# Minibinder variants against a Streptomyces DNA cytosine methyltransferase

The target is a DNA cytosine methyltransferase from Streptomyces, possibly a single domain of it.

Target sequence: MTTHTDLPVLDLFAGPGGWSEGLRALGLRDVGIEIDPAVCATRVAAGHATIRADVAAHPTAPLRGKVTGLIGSPPCQTFSAAGLRAGNTDLPLCHQALDDLARGRDTRTGLRAACVDPRSLLVVEPLRYALDLRPDWITLEEVPAVLPLFEHTARLLAGVGYSTWTGILNAADFGLAQTRRRAFLIASRTRPATPPEPTHADGGTPDDLFGDGLPPWRTMLDVLG

Starting binder sequence: MTEEEKHYDKAIDLLIRHFDGAISTDYNEEGKEVYEFEKKEKVNFKDAEELLDYLEEEYKKMK

None of these binders has been made or assayed, so all structures and effects on binding are predictions.

## Helix 1 and the adjoining loop

Round 1. Incorporating p.Asp20Leu is predicted to reduce affinity sharply. Asp20, in the binder loop after helix 1, rests against target Gly47, and with leucine the binder has no reliable placement. A hydrophobic side chain may suit this turn poorly. The starting design remains the baseline.

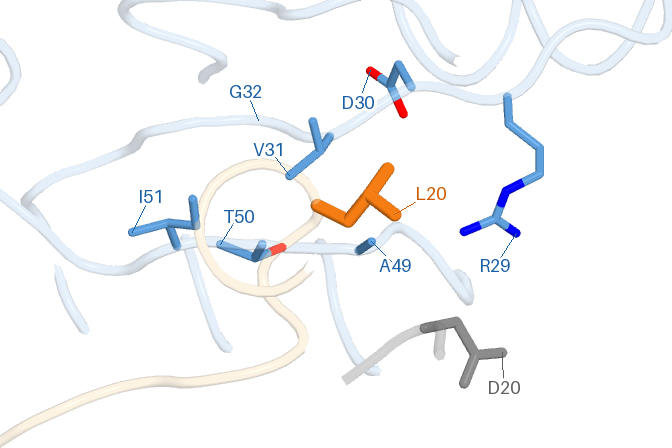
p.Asp20Leu overlaid on the baseline pose near target Arg29, Val31 and Ala49, with the old side chain gray, the new one orange and target residues blue. The close-ups each come from a single predicted structure, whose polar contacts are dashed; a bond that most other predictions lack is treated as absent in the text.

Round 2. Predicted binding with p.Ile16Phe improves greatly. In binder helix 1, Ile16 touches target Pro8, Val31 and Lys66, with a backbone hydrogen bond to Arg29. Phenylalanine keeps these and also reaches target Leu63 and Val67, while binder Leu15 gains contact with target Ile51. The larger ring probably fills this mostly hydrophobic pocket better. Phe16 joins the baseline.

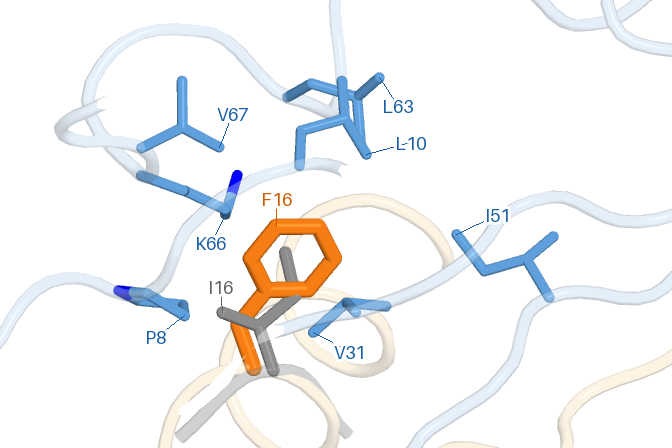
p.Ile16Phe among target Pro8, Val31, Leu63, Lys66 and Val67.

Round 3. Introducing p.Phe16Met is expected to lower binding to the target. Methionine preserves most of the ring's contacts but loses target Val67. A flexible chain may fill the pocket less snugly than a rigid ring, and Phe16 stays.

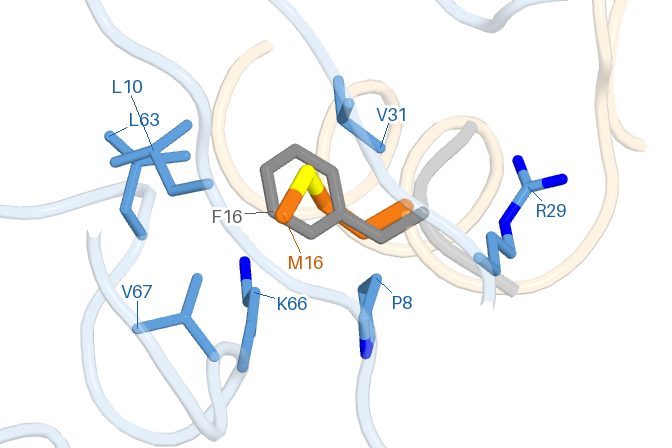
p.Phe16Met among target Pro8, Val31, Leu63 and Val67.

Round 4. Predicted binding to the target after p.Asp20Tyr: greatly reduced. Where aspartate lets the binder loop lie against target Gly47, tyrosine yields no dependable complex. As with leucine, the loop may not tolerate a bulkier, uncharged residue. The baseline keeps Asp20.

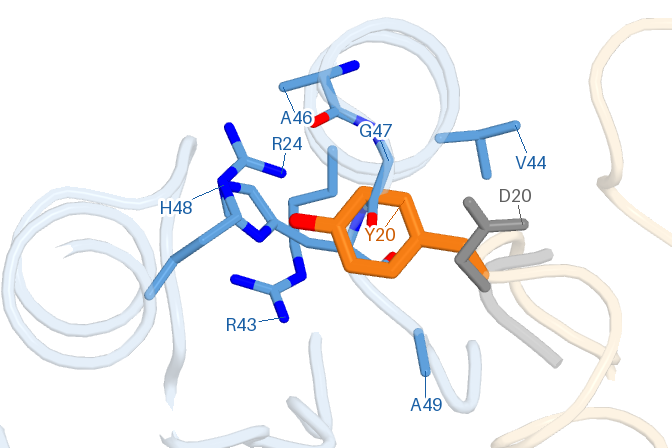
p.Asp20Tyr overlaid on the baseline pose near target Val44, Gly47 and His48.

## Strand 1 and the face of helix 1

Round 5. Incorporating p.Ile23His is predicted to cut affinity severely. Ile23, in binder strand 1, pairs backbone to backbone with target Thr50 and Arg52, whereas the histidine variant cannot be placed with confidence. Losing a hydrophobic, strand-favoring side chain may undermine that pairing. Ile23 stays.

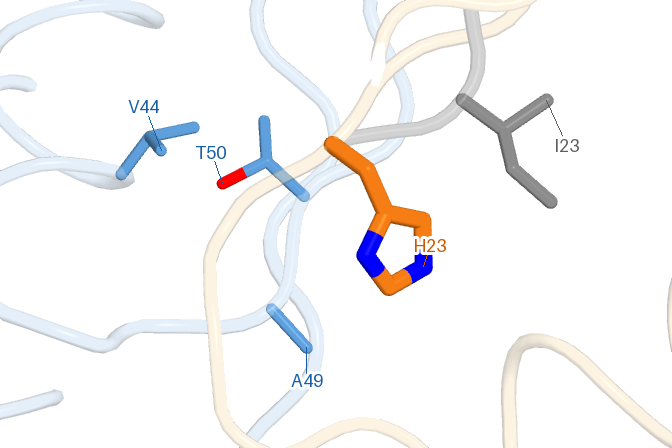
p.Ile23His overlaid on the baseline pose near target Val44, Ala49 and Thr50.

Round 6. Modelled binding with p.Phe16Ser worsens. The backbone hydrogen bond to target Arg29 survives, but all the packing at this helix position disappears. Serine is presumably too small and polar for the pocket, and the baseline retains Phe16.

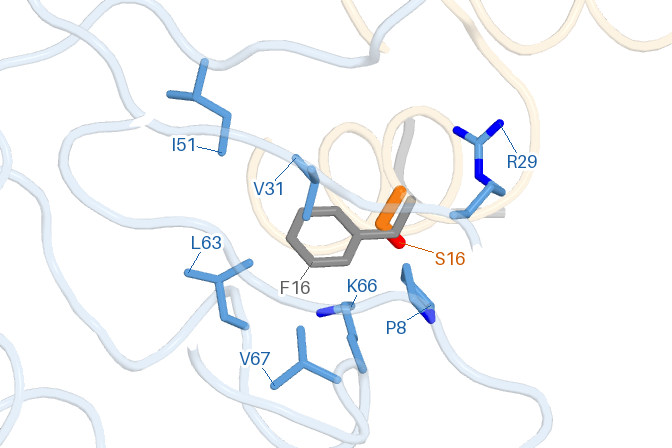
p.Phe16Ser with target Pro8, Arg29, Val31 and Leu63.

Round 7. Introducing p.Asp26Ser is expected to lower binding substantially. Asp26, in binder strand 1, only grazes target Arg52, and serine makes no lasting target contact. So faint a contact hardly explains the drop, though longer-range attraction between the opposite charges may matter. Asp26 is kept.

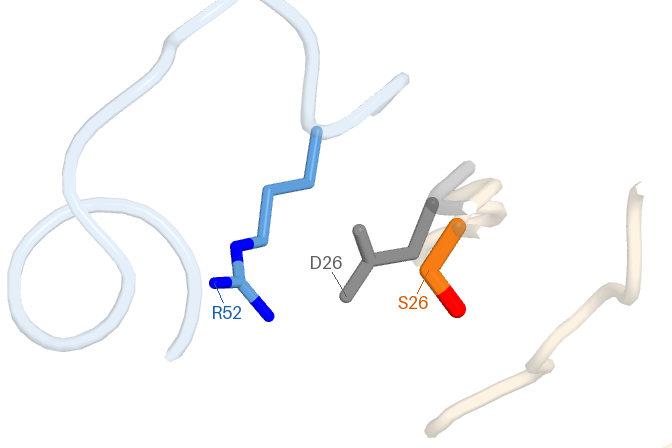
p.Asp26Ser beside target Arg52.

Round 8. Computed binding to the target after p.Ile12Pro: much weaker. Binder Ile12 lies against target Ile51, Pro62 and Lys66, and with proline no convincing bound arrangement emerges. Proline lacks a backbone amide hydrogen and probably distorts helix 1. The replacement is dropped.

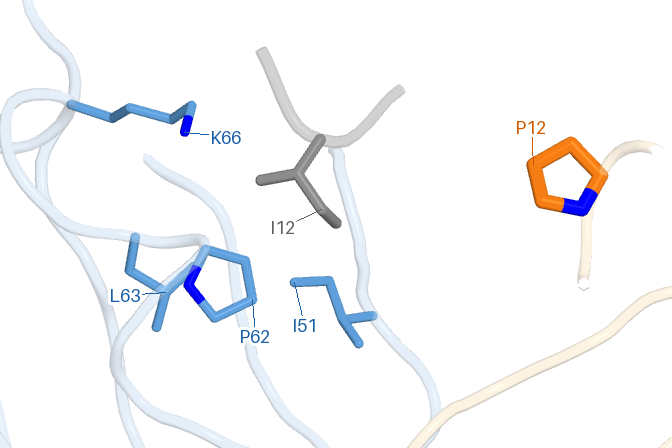
p.Ile12Pro overlaid on the baseline pose near target Ile51, Pro62 and Lys66.

Round 9. Incorporating p.Asp26Tyr is predicted to reduce affinity. Tyrosine trades the marginal contact with target Arg52 for no stable contact, and binder Ser24 loses its hydrogen bond to that arginine. Serine and tyrosine differ widely in size, which suggests that the missing charge is the shared problem. Asp26 stays.

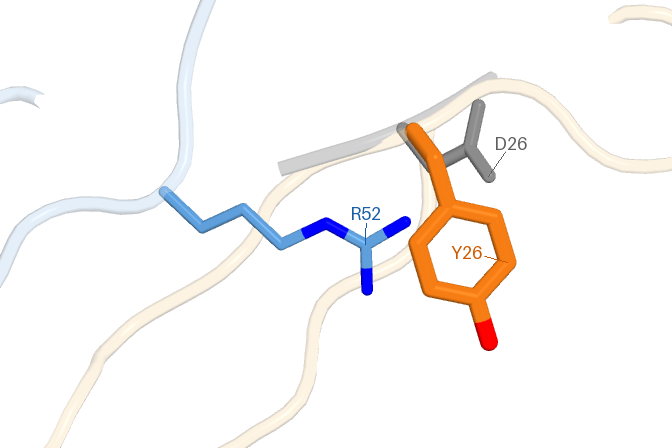
p.Asp26Tyr beside target Arg52.

Round 10. Predicted binding with p.Thr25Asp worsens sharply. Binder Thr25 extends the strand pairing through a backbone hydrogen bond with target Arg52, while aspartate holds no persistent target contact. Aspartate is a poor strand former and may fray this segment. The baseline is unchanged.

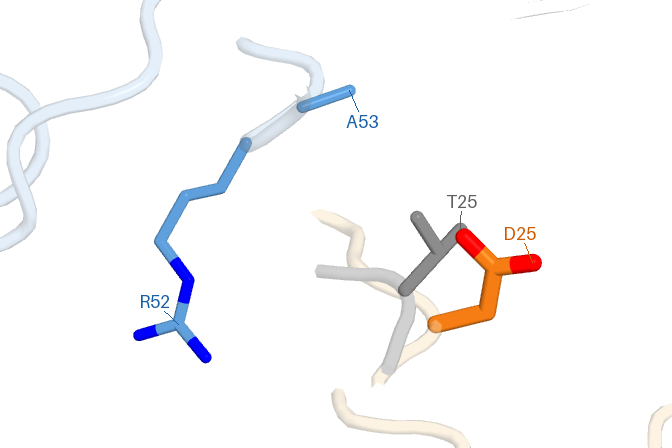
p.Thr25Asp beside target Arg52 and Ala53.

## The loop and the segments on either side

Round 11. Introducing p.Asp20Asn is expected to lower binding to the target. Asparagine keeps the loop against target Gly47 and even adds a hydrogen bond to target Arg29, so the contacts do not account for the loss. The penalty is milder than with leucine or tyrosine, suggesting that both shape and charge count. Asp20 remains.

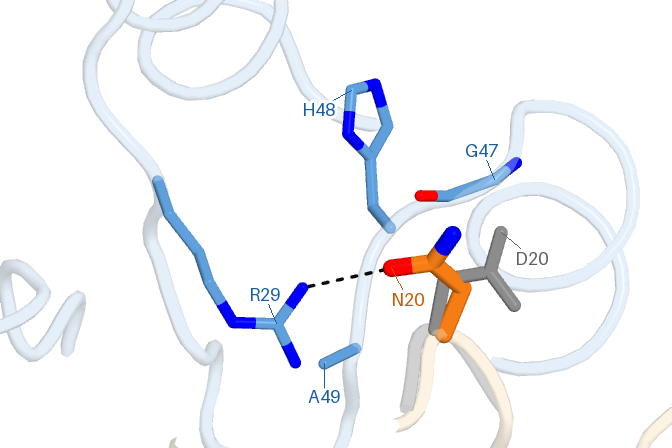
p.Asp20Asn with target Arg29 and Gly47.

Round 12. Predicted binding to the target after p.Arg17Gln: essentially unchanged. Arg17, late in binder helix 1, only brushes target Leu7 and Arg29, and glutamine brushes Arg29 alone. The position appears peripheral, and the replacement is not carried forward.

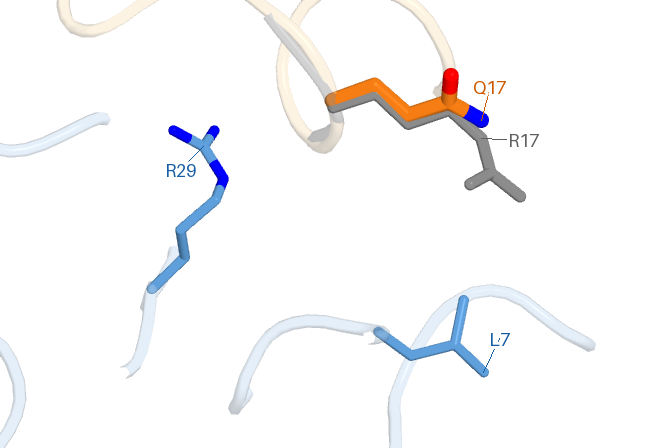
p.Arg17Gln near target Leu7 and Arg29.

Round 13. Incorporating p.Thr25Ile is predicted to boost affinity. The backbone bond from strand 1 to target Arg52 persists, and binder Asp26 now forms a salt bridge with that arginine. Isoleucine is beta-branched, like threonine and unlike aspartate, and its more hydrophobic side chain may steady the strand further. Ile25 enters the baseline alongside Phe16.

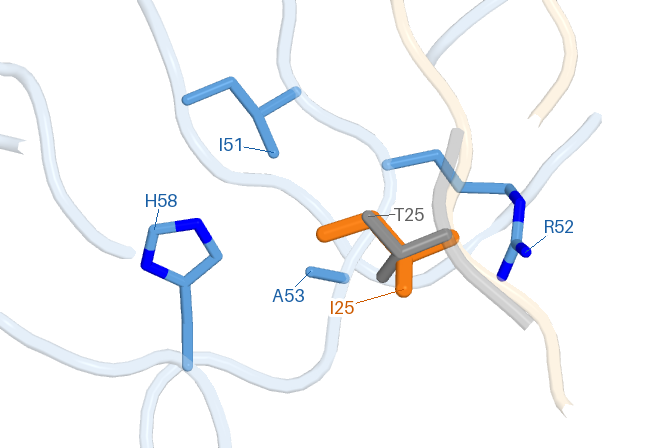
p.Thr25Ile with target Ile51, Arg52, Ala53 and His58.

Round 14. Modelled binding with p.Phe19Glu worsens greatly. Phe19, in the binder loop, makes a backbone hydrogen bond to target Arg29, whereas glutamate lies against that arginine and forms a salt bridge. Meanwhile binder Leu15 loses its backbone bond to target Arg29 and its contact with target Ile51, and binder Asp20 leaves target Gly47. The ring may brace the helix-loop junction in a way that an ion pair cannot. Phe19 stays.

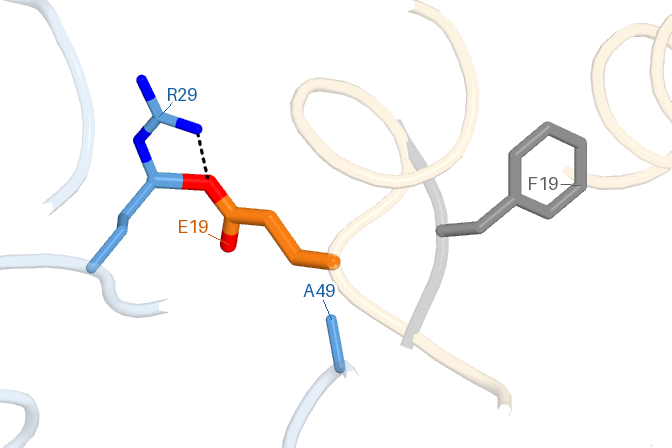
p.Phe19Glu near target Arg29 and Ala49.

## Strand 1 along target Thr50 and Arg52

Round 15. Introducing p.Ala22Thr is expected to lower binding steeply. Either residue at this binder strand position touches target Thr50, but with threonine, binder Leu15 loses contact with target Ile51. The extra bulk may nudge the binder out of place, though the contact change is small for such a loss. Ala22 is retained.

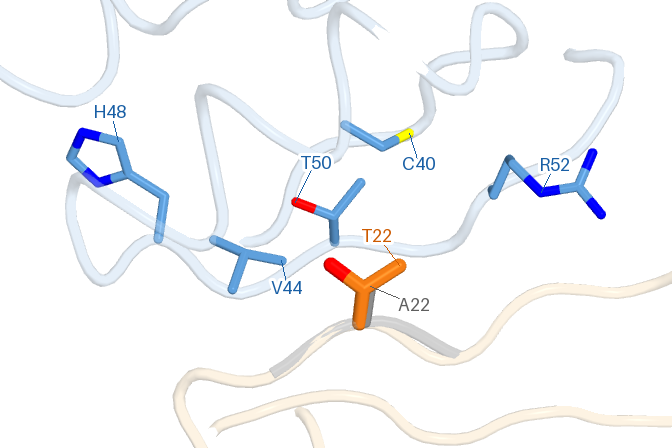
p.Ala22Thr with target Val44, His48 and Thr50.

Round 16. Computed binding to the target after p.Ile23Val: greatly reduced. Valine keeps the backbone bonds to target Thr50 and Arg52, and binder Glu36 gains a salt bridge to the arginine, but binder Ile25 loses its backbone bond there. Since valine also favors strands, this result and the histidine one suggest that isoleucine's particular shape helps position the strand. The baseline keeps Ile23.

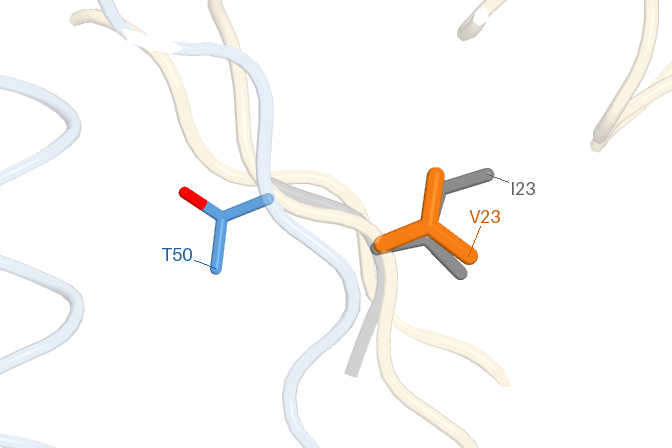
p.Ile23Val beside target Thr50.

Round 17. Incorporating p.Ser24Gly is predicted to boost affinity greatly. Binder Ser24 touches and hydrogen-bonds to target Arg52. Glycine scarcely reaches it, but Glu36, in binder strand 2, gains a salt bridge to it. Removing the side chain may let the arginine settle among the binder's acidic groups. The same bridge appears in round 16, so it is unlikely to be enough alone, and here the strand pairing also survives. Gly24 joins the baseline.

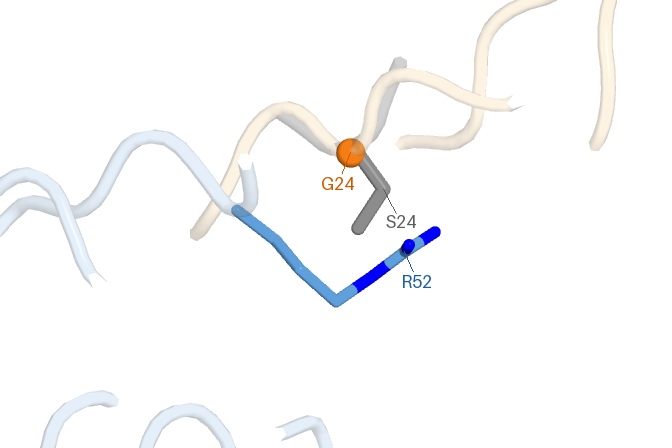
p.Ser24Gly beside target Arg52.

Round 18. Predicted binding with p.Asp26Asn worsens. The salt bridge from binder Asp26 to target Arg52 becomes a hydrogen bond. Asparagine is nearly the same size, so charge is the likely difference, in keeping with the serine and tyrosine results. Asp26 stays.

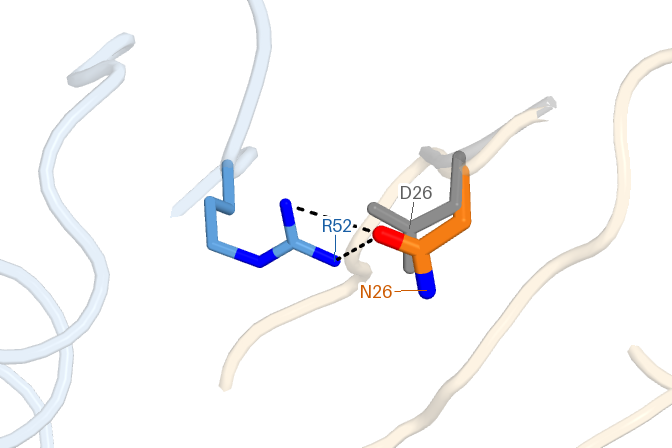
p.Asp26Asn beside target Arg52.

## The whole interface

The best design overall carries p.Ile16Phe/p.Ser24Gly/p.Thr25Ile. It is predicted to bind far better than the starting design, and its interface is modelled with confidence.

Final binder sequence: MTEEEKHYDKAIDLLFRHFDGAIGIDYNEEGKEVYEFEKKEKVNFKDAEELLDYLEEEYKKMK

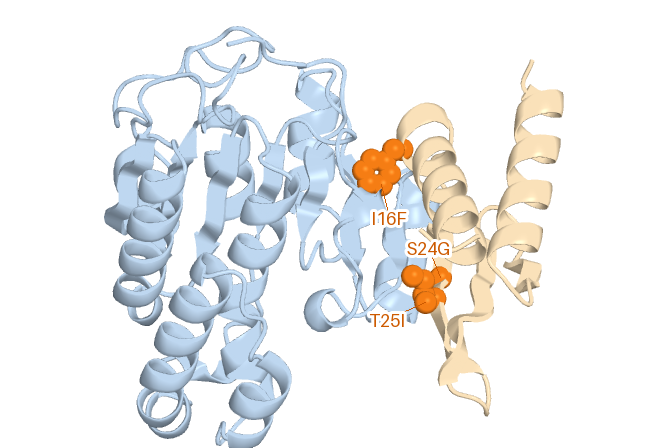
The final complex, with the target pale blue, the binder pale orange and the p.Ile16Phe/p.Ser24Gly/p.Thr25Ile sites as orange spheres.

On binder helix 1, the predictions favor a hydrophobic face centered on Phe16, whose ring suits the pocket of target Pro8, Val31, Leu63 and Val67 better than isoleucine, methionine or serine. Binder Ile12 and Leu15 extend that face onto target Ile51. Binder Tyr8 meets target His58, and binder Asp9 and Asp13 meet target Lys66, though no round varies them. In the binder loop, the predictions prefer aromatic Phe19 and small, acidic Asp20.

Along binder strand 1, they favor unbroken backbone pairing with target Thr50 and Arg52. Small residues at positions 22 and 24 alternate with isoleucines at 23 and 25, while binder Asp26 and Glu36 supply negative charge around the arginine. The predictions argue against proline at binder position 12, glutamate at 19, added bulk at 22, histidine or even valine at 23, aspartate at 25, and removing the charge at 20 or 26.